# Mutations in a nanobody designed against an Hpt domain-containing protein

Target, the Hpt domain-containing protein of Candidatus Kryptonium thompsoni: MGDIPADEWKKLIKFFIDTAEEKVNQMKKALETKDLKVIQLYAHQLKGSGEAFGFQEITEISELIEQKCILDSCSDDELCKMIQKLSDTIEKFKSRYIN

Starting nanobody (numbered sequentially, not by an antibody scheme): QVQLVESGGGLVQAGGSLRLSCAVSGRTDSIISVGWFRQAPGKEREFVATIGWDIGRTLYADSVKGRFTISRDTAKNMVFLQMNSLKIEDTALYYCAVVRNVDYLGGRRPEDYDYWGQGTQVTVSS

Structure prediction before any mutation:
Amino acid sequence: MGDIPADEWKKLIKFFIDTAEEKVNQMKKALETKDLKVIQLYAHQLKGSGEAFGFQEITEISELIEQKCILDSCSDDELCKMIQKLSDTIEKFKSRYIN
Amino acid sequence: QVQLVESGGGLVQAGGSLRLSCAVSGRTDSIISVGWFRQAPGKEREFVATIGWDIGRTLYADSVKGRFTISRDTAKNMVFLQMNSLKIEDTALYYCAVVRNVDYLGGRRPEDYDYWGQGTQVTVSS
């Protein structure tokens, strides 16, 4: 991606953040039914899109969630906390970049 | 207030390398991006490179692409400019600056930047 006008950047960031919010909402729903495969899928997608947009913090949290789901290696409480941290991070960026 | 302190400037032979650092302090919780500018005597301040703070995307002036690399360490509130294959025309006072307004993300104009350092001199000799 080369030079992009500031207003186009804001649109791309908004699209990413809106999409990330929906995926986190789906993870929260999947946790209610302990569907680790669904959580893993959305975490994988967020890892990939976070890398593409350069959102390092979202990418790192999403990778951790994906790994824990693959290994089935954490409690529902731990997974809930990680998903909430991802949600809080997205809210922080929404406040910082979308206002 | 945000304070910026550049370091790492000096005298270097053409073809050589130099690494500039920018320490950012104060109200750092709202930094959107950090840029490097340079000013040669009698010339206007010229854009060099910028990096997003949370978004690690970089932009470079055409004159430095492939030779300069901007990076940041957000945990230490540091920004760096690695300058390789230096040319005599790279001689300038180098400034770091911050953007705090998201409307100026990726800005290339000095007026897009809110706070400025004092600058560090880079002198390239033949």
């Amino acid at each position: 991606m080369g030079d992009i006008p500031a207003d186009e950047w804001k649109k791309l960031i908004k699209f990413f953040i809106d999409t990330a919010e929906e995926k986190v909402n789906q993870m929260k729903k999947a946790l209610e039914t302990k569907d680790l495969k669904v959580i893993q899928l959305y975490a994988h997608q967020l890892k990939g899109s976070g890398e593409a947009f350069g959102f390092q913090e979202i990418t790192e949290i999403s990778e951790l969630i994906e790994q824990k789901c693959i290994l089935d290696s954490c409690s529902d409480d731990e997974l809930c906390k990680m998903i909430q941290k991802l949600s809080d991070t997205i809210e922080k960026f929404k406040s910082r970049y979308i206002n | 207030q945000v304070q910026l302190v550049e370091s790492g400037g000096g005298l270097v032979q053409a073809g050589g390398s130099l690494r500039l650092s920018c320490a950012v302090s104060g109200r750092t919780d709202s930094i959107i991006s950090v840029g490097w500018f340079r000013q040669a005597p009698g010339k206007e301040r010229e854009f060099v490179a910028t990096i997003g703070w949370d978004i690690g995307r970089t932009l470079y002036a055409d004159s430095v692409k492939g030779r300069f690399t901007i990076s940041r360490d957000t945990a230490k509130n540091m920004v760096f400019l690695q300058m390789n294959s230096l040319k005599i025309e790279d001689t300038a006072l180098y400034y770091c600056a911050v953007v705090r307004n998201v409307d100026y993300l990726g800005g290339r104009r000095p007026e897009d930047y809110d706070y400025w350092g004092q600058g560090t001199q880079v002198t390239v000799s033949s």

Every structure and every effect on binding described here comes from computation rather than experiment.

## 1. p.Gly56Arg

The mutation p.Gly56Arg replaces a CDR2 glycine whose backbone hydrogen-bonds to the backbone of target Gly54. There is reason to expect that it makes binding stronger. Arg56 keeps that bond and adds another to target Gln56, probably because its long side chain can reach a polar partner that glycine cannot. This mutant becomes the parent sequence.

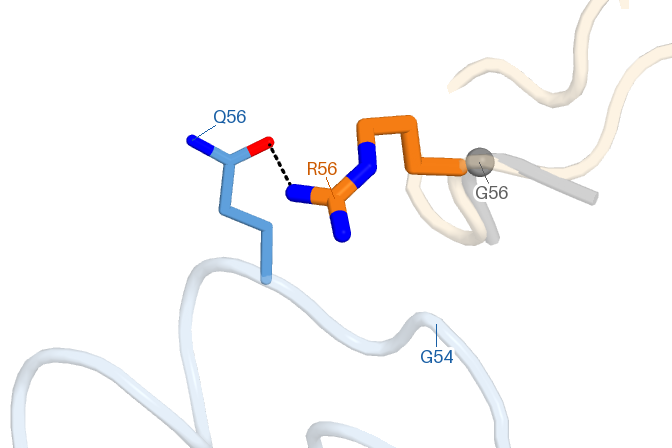
Close-up of p.Gly56Arg with target Gly54 and Gln56, showing the old side chain in gray, the new one in orange and target residues in blue. Throughout, dashed lines are the polar contacts of just the one model drawn; the text follows the consensus of the predictions, so the two can differ.

## 2. p.Ile32Asp

In CDR1, p.Ile32Asp alters a residue that rests against target Arg96 and Tyr97. For this mutation, the model expects binding to fall steeply. The mutant cannot be placed on the target with confidence and is set aside. Although aspartate could in principle pair with arginine, the site may need a nonpolar group against the tyrosine ring and the arginine's hydrocarbon stem.

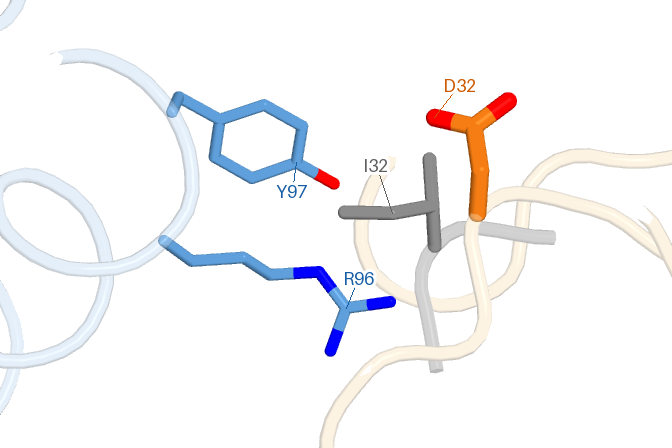
Close-up of p.Ile32Asp with target Arg96 and Tyr97.

## 3. p.Ile55Lys and p.Arg57His

This mutant combines p.Ile55Lys and p.Arg57His in CDR2. Ile55 lies against target Ile13, Gly54, Phe55 and Tyr97, while Arg57 contacts target Met1 and Trp9 and hydrogen-bonds to the backbone of Ala52 and Phe53. The variant's predicted engagement with the target fades sharply. No reliable binding mode emerges, and the parent sequence stays. A charge in hydrophobic surroundings or the loss of arginine's reach could each be responsible.

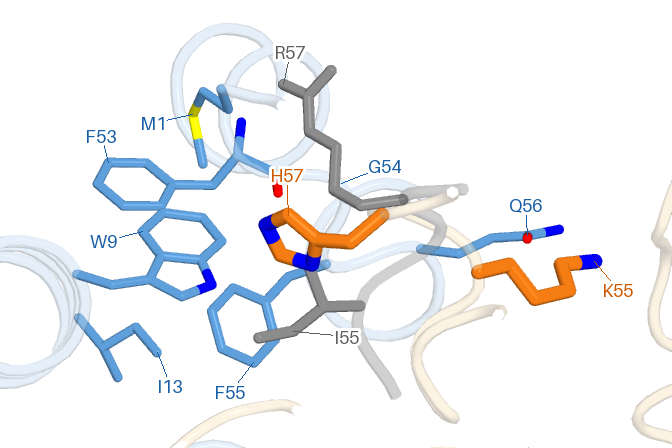
Close-up of p.Arg57His and p.Ile55Lys, laid onto the parent's pose, with target Met1, Trp9, Ile13 and Phe53 through Gln56.

## 4. p.Gly52Leu and p.Leu105Ile

Consider p.Gly52Leu, at a CDR2 position without persistent target contact, together with p.Leu105Ile, at a CDR3 position touching target Trp9. Relative to the parent sequence, predicted affinity is raised. Ile105 meets both Ala6 and Trp9 of the target, while Leu52 makes no lasting contact. Binder Ile55 trades target Tyr97 for Phe53, and binder Arg56 settles against target Gly54 but loses its bond to Gln56. A better hydrophobic fit is plausible, though neither mutation can be credited alone. Both are carried forward.

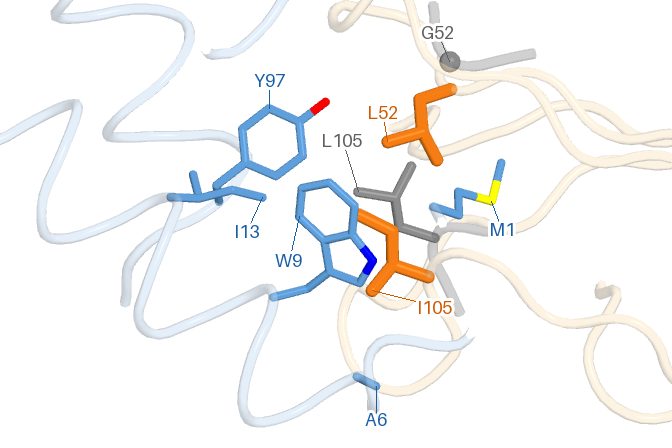
Close-up of p.Leu105Ile and p.Gly52Leu with target Met1, Ala6, Trp9, Ile13 and Tyr97.

## 5. p.Gly106Asn

The CDR3 glycine replaced by p.Gly106Asn has no stable contact with the target. Should this mutation be made, recognition of the target is predicted to improve. Asn106 hydrogen-bonds to target Trp9 and to the backbone of target Ile4, as suits an amide that can both donate and accept. These bonds appear to outweigh the lost salt bridge between binder Arg108 and target Asp3. The mutation joins the parent sequence.

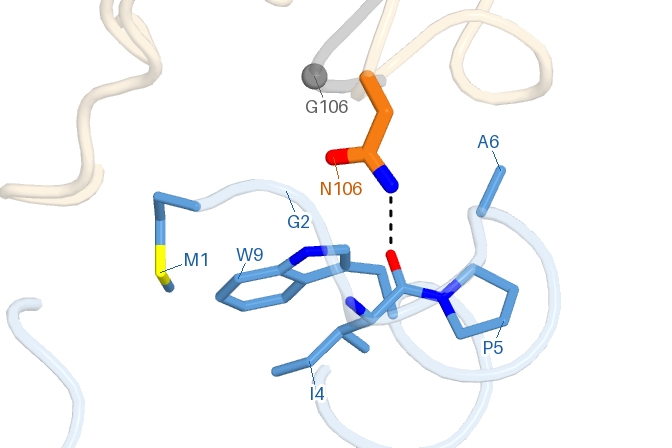
Close-up of p.Gly106Asn with target Met1, Gly2, Ile4, Pro5, Ala6 and Trp9.

## 6. p.Ile32Tyr

The mutation p.Ile32Tyr changes the CDR1 isoleucine, which in the current parent leans on target Tyr97. Engineered into the parent sequence, it greatly loosens modelled binding. The mutant's position on the target is uncertain, and Ile32 is retained. With both a small acid and a large aromatic residue disfavored, the site seems to prefer a compact aliphatic side chain.

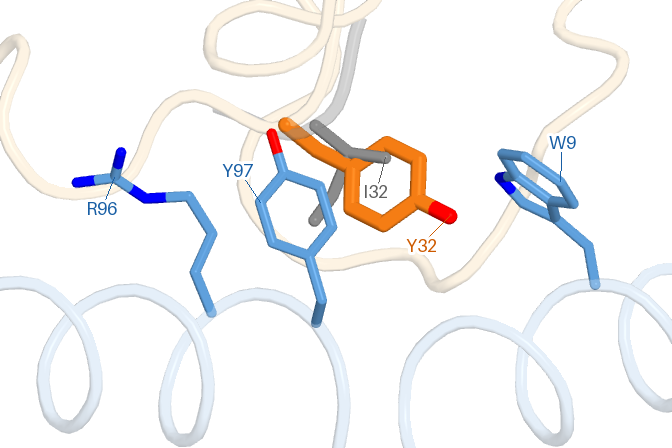
Close-up of p.Ile32Tyr with target Trp9, Arg96 and Tyr97.

## 7. p.Asp54Val and p.Val102Gly

Here p.Asp54Val in CDR2 accompanies p.Val102Gly in CDR3. Asp54 sits against target Phe55, Phe93, Arg96 and Tyr97, forming a salt bridge with Arg96 and a hydrogen bond with Tyr97; Val102 touches target Lys10. There is reason to expect that the pair makes binding much weaker. No dependable complex is obtained, and neither mutation is kept. Valine cannot make aspartate's polar bonds, and glycine removes packing while adding flexibility, so either may contribute.

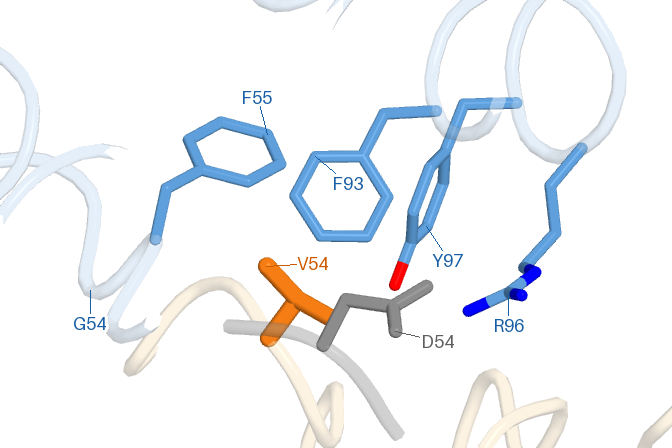
Close-up of p.Asp54Val with target Gly54, Phe55, Phe93, Arg96 and Tyr97.

## 8. p.Arg57Thr and p.Arg108Leu

The mutations p.Arg57Thr and p.Arg108Leu replace two arginines. In CDR2, Arg57 contacts target Trp9 and hydrogen-bonds to the backbone of Ala52 and Phe53; in CDR3, Arg108 only grazes target Met1. For this pair, the model expects binding to fall markedly.

Thr57 still meets Trp9 but makes neither backbone bond, and Leu108 has no regular partner. Binder Leu52 and Asn106 gain contacts with target Trp9 and Ala6, respectively, while binder Arg56 loses its packing against target Gly54. The missing hydrogen bonds are a plausible cause, although the mutations are not separated. The parent sequence stands.

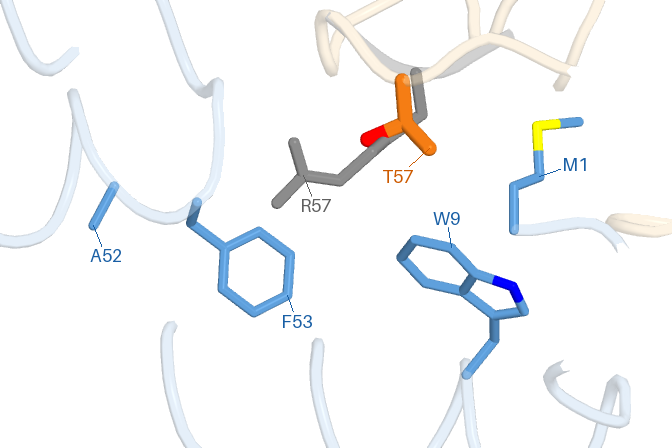
Close-up of p.Arg57Thr with target Met1, Trp9, Ala52 and Phe53.

## 9. p.Val102Tyr

In CDR3, p.Val102Tyr enlarges a residue that lies against target Lys10. The variant's predicted engagement with the target fades considerably. Tyr102 nevertheless touches target Ala6, Trp9, Lys10, Ile13 and Tyr97 and hydrogen-bonds to the Lys10 backbone, and binder Leu52 reaches Trp9. However, the salt bridge from binder Asp103 to Lys10 disappears. The bulky ring may crowd the site and disrupt this pairing, a reminder that more contacts need not mean a better fit. Val102 stays.

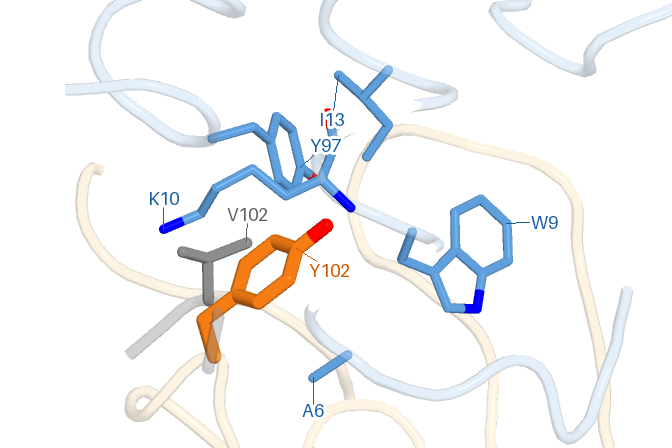
Close-up of p.Val102Tyr with target Ala6, Trp9, Lys10, Ile13 and Tyr97.

## 10. p.Ile55Leu

Consider p.Ile55Leu, which swaps one isomer for another at a CDR2 position nestled against target Ile13, Phe53, Gly54 and Phe55. Relative to the parent sequence, predicted affinity is greatly lowered. Leu55 keeps Phe55 and picks up Tyr97 but loses the other three target partners. Since size and hydrophobicity are essentially unchanged, the pocket probably favors isoleucine's branching close to the backbone. The mutation is dropped.

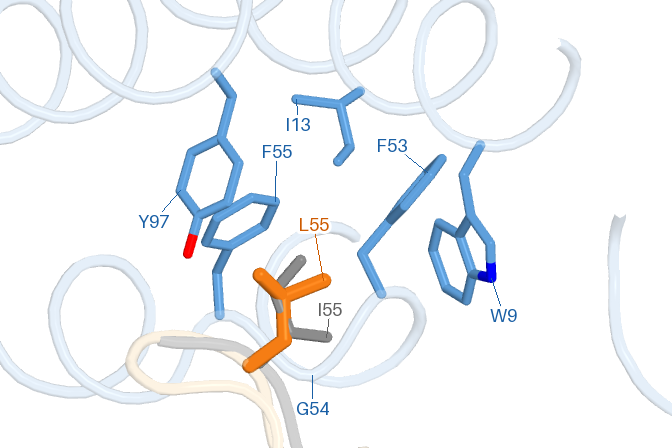
Close-up of p.Ile55Leu with target Trp9, Ile13, Phe53, Gly54, Phe55 and Tyr97.

## 11. p.Leu59Lys

The mutation p.Leu59Lys places a positive charge at a CDR2 position that contacts target Met1. Should it be made, recognition of the target is expected to deteriorate. Lys59 exchanges that contact for a salt bridge with target Asp3. An ion pair near a chain end, where water is likely to compete, may be worth less than the nonpolar contact it replaces. Leu59 is retained.

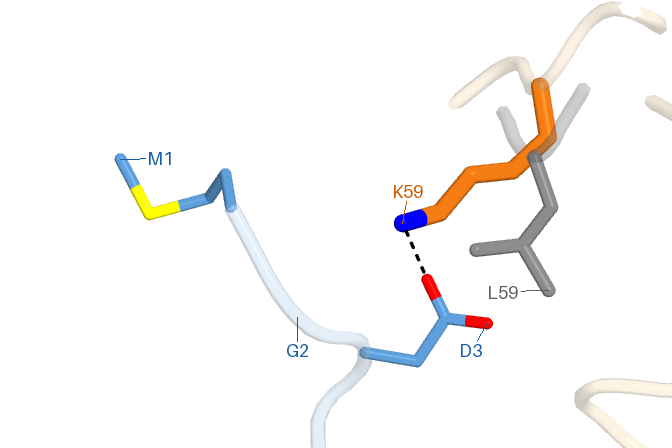
Close-up of p.Leu59Lys with target Met1, Gly2 and Asp3.

## 12. p.Ser33Thr and p.Asp112Glu

This mutant pairs p.Ser33Thr in CDR1 with p.Asp112Glu in CDR3, and neither original residue consistently touches the target. Engineered into the parent sequence, the mutations tighten predicted binding.

The new residues also lack lasting target contacts. Elsewhere, binder Leu52 meets target Trp9, while binder Leu59 contacts target Asp3 and binder Arg108 regains its salt bridge to it. Binder Arg57 loses its bond to the backbone of target Ala52. The effect is presumably indirect, perhaps through loop positioning, and cannot be assigned to either mutation. Both are carried forward.

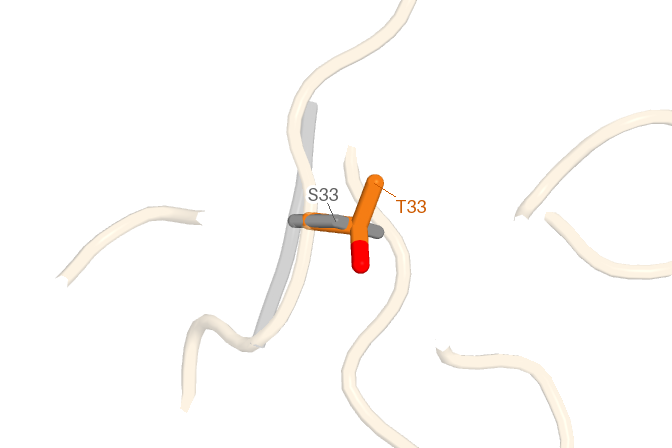
Close-up of p.Ser33Thr, with no target residue near enough to be drawn.

## 13. p.Arg56Gly

The mutation p.Arg56Gly restores the original CDR2 glycine. In the current parent, Arg56 forms a salt bridge with target Glu51, hydrogen-bonds to the backbones of Glu51 and Gly54, and lies against Gly54 and Gln56. There is reason to expect that the reversion makes binding weaker. Gly56 holds no persistent contact, even through its backbone, suggesting that the arginine side chain also helps seat the loop. This agrees with mutant 1, and Arg56 stays.

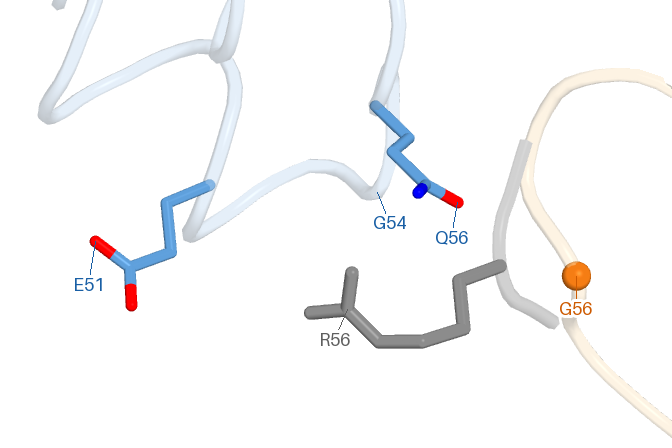
Close-up of p.Arg56Gly with target Glu51, Gly54 and Gln56.

## 14. p.Leu52Arg and p.Ile105Leu

Here p.Leu52Arg in CDR2 is combined with p.Ile105Leu in CDR3. Both parent residues touch target Trp9, and Ile105 also meets target Ala6. For this pair, the model expects binding to fall sharply. The mutant has no trustworthy placement and is discarded. Because earlier parents accommodate Leu105, the long, charged Arg52 is the likelier cause, although that remains an inference.

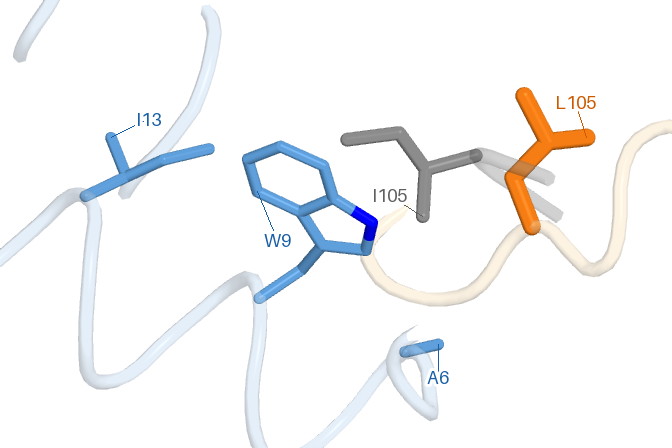
Close-up of p.Ile105Leu, laid onto the parent's pose, with target Ala6, Trp9 and Ile13.

## 15. p.Asp54Leu and p.Ile105Phe

This mutant carries p.Asp54Leu and p.Ile105Phe. Asp54 bonds to target Arg96 and Tyr97 beside Phe55 and Phe93, and Ile105 rests on target Ala6 and Trp9. The variant's predicted engagement with the target fades drastically. No well-defined complex results, so the parent sequence is unchanged. Leucine cannot replace the aspartate's polar bonds, and phenylalanine may be too bulky beside Trp9; their contributions are not resolved.

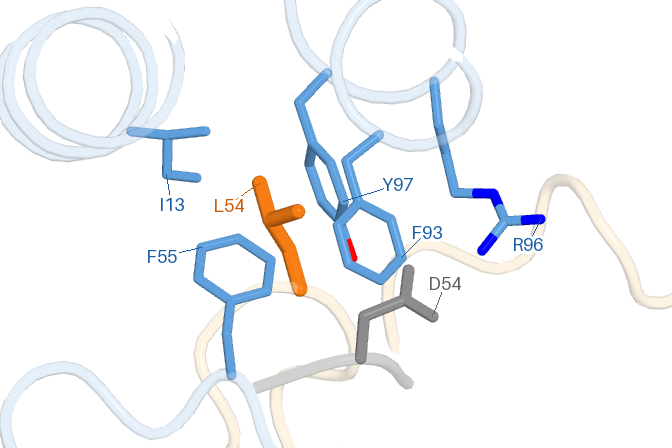
Close-up of p.Asp54Leu, laid onto the parent's pose, with target Ile13, Phe55, Phe93, Arg96 and Tyr97.

## 16. p.Asn106Lys

Consider p.Asn106Lys, which replaces the CDR3 amide bonded to target Trp9 and the backbone of target Ile4. Relative to the parent sequence, predicted affinity is much lowered. The model cannot settle on a binding mode, and Asn106 is kept. Lysine is longer and its side chain cannot accept hydrogen bonds, so it probably fails to match this pair of partners.

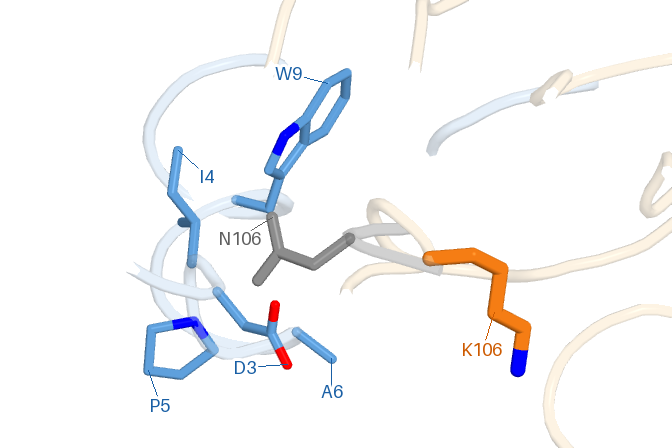
Close-up of p.Asn106Lys with target Asp3 through Ala6 and Trp9.

## 17. p.Asn106Ser

The mutation p.Asn106Ser puts a smaller polar residue in place of the same link to target Ile4 and Trp9. Should it be made, recognition of the target is predicted to deteriorate substantially.

Ser106 merely brushes Ile4 and makes neither hydrogen bond. Binder Asp54 and Leu59 also lose contact with target Phe55 and Asp3, respectively, and binder Arg56 loses its bond to the backbone of target Glu51. Serine seems too short, so together with the lysine result this points to asparagine's particular length and bonding pattern. The parent sequence stands.

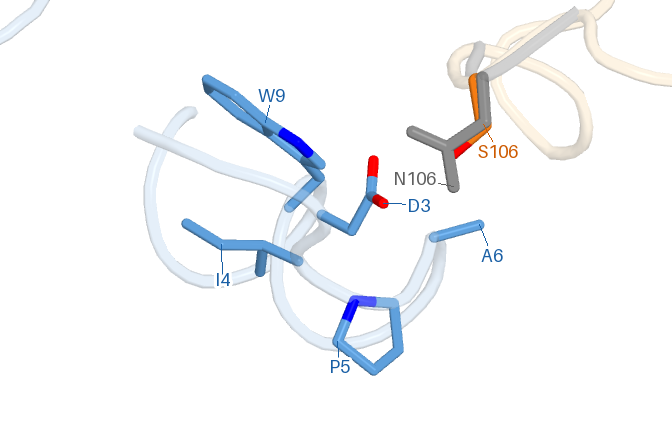
Close-up of p.Asn106Ser with target Asp3 through Ala6 and Trp9.

## 18. p.Asp54Gln

The single mutation p.Asp54Gln substitutes a longer, neutral amide for the CDR2 aspartate that bonds to target Arg96 and Tyr97 and adjoins Phe55 and Phe93. Engineered into the parent sequence, it severely loosens modelled binding. The mutant cannot be positioned reliably and is not retained. Polarity alone appears insufficient: the site probably needs a short, negatively charged side chain, consistent with the double mutants carrying valine or leucine here.

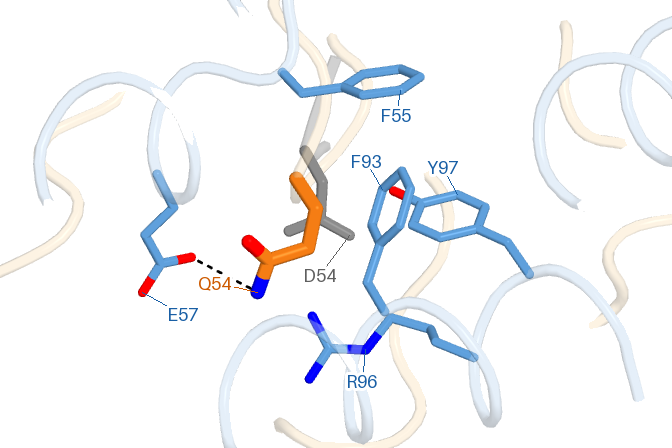
Close-up of p.Asp54Gln with target Phe55, Glu57, Phe93, Arg96 and Tyr97.

## 19. p.Ser30Ile

In CDR1, p.Ser30Ile changes a serine that has only glancing contact with target Arg96. There is reason to expect that it makes binding neither appreciably stronger nor weaker. Ile30 finds no consistent target partner, suggesting a peripheral position where added hydrophobic bulk offers little. The parent sequence keeps Ser30.

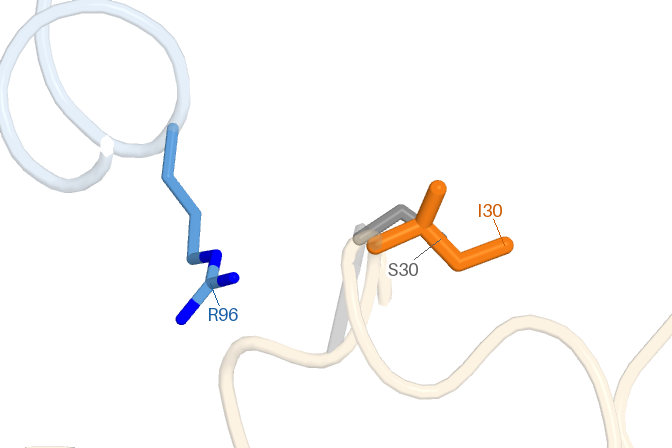
Close-up of p.Ser30Ile with target Arg96.

## Final design and what the target favors

The best design overall is mutant 12, which carries p.Ser33Thr, p.Gly52Leu, p.Gly56Arg, p.Leu105Ile, p.Gly106Asn and p.Asp112Glu. It is predicted to bind far better than the starting nanobody, and its interface is modelled with confidence.

Final sequence: QVQLVESGGGLVQAGGSLRLSCAVSGRTDSIITVGWFRQAPGKEREFVATILWDIRRTLYADSVKGRFTISRDTAKNMVFLQMNSLKIEDTALYYCAVVRNVDYINGRRPEEYDYWGQGTQVTVSS

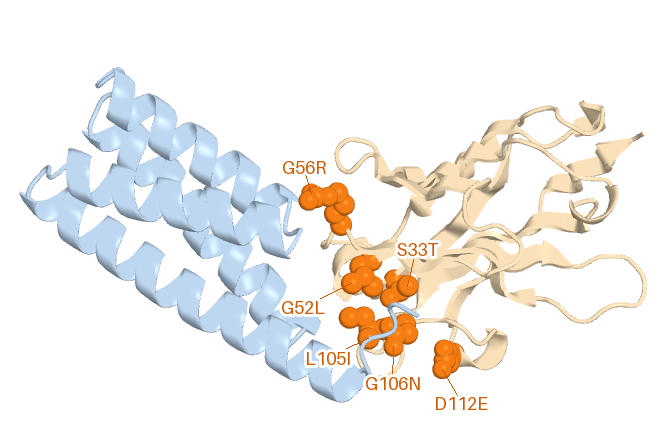
The whole final complex, with the target in pale blue, the binder in pale orange and side chains that differ from the start as orange spheres.

The predictions favor an interface centered on CDR2. Binder position 54 calls for aspartate facing target Arg96 and Tyr97, and position 55 for isoleucine in the pocket lined by target Ile13, Phe53, Gly54 and Phe55. Arginine at binder position 56 reaches target Glu51 and Gln56. Arginine also appears to suit position 57, against target Trp9 and the Phe53 backbone, although it is only replaced in double mutants. In CDR1, compact Ile32 covers target Arg96 and Tyr97, while Asp29 makes a backbone hydrogen bond to Arg96.

Near the target's N terminus, the predictions favor binder Asn106 for bonding to target Ile4 and Trp9, with aliphatic Leu52 and Ile105 against that tryptophan and Leu59 beside target Asp3. A small residue at binder position 102 seems to leave room for binder Asp103 to pair with target Lys10, and binder Arg108 supplies another salt bridge to target Asp3.

The predictions disfavor aromatic bulk at binder positions 32 and 102, aspartate at 32, lysine at 59, loss of the acid at 54, and even modest changes of shape at 55 or 106. An extra contact or salt bridge appears to offer little when it displaces a side chain that already fits.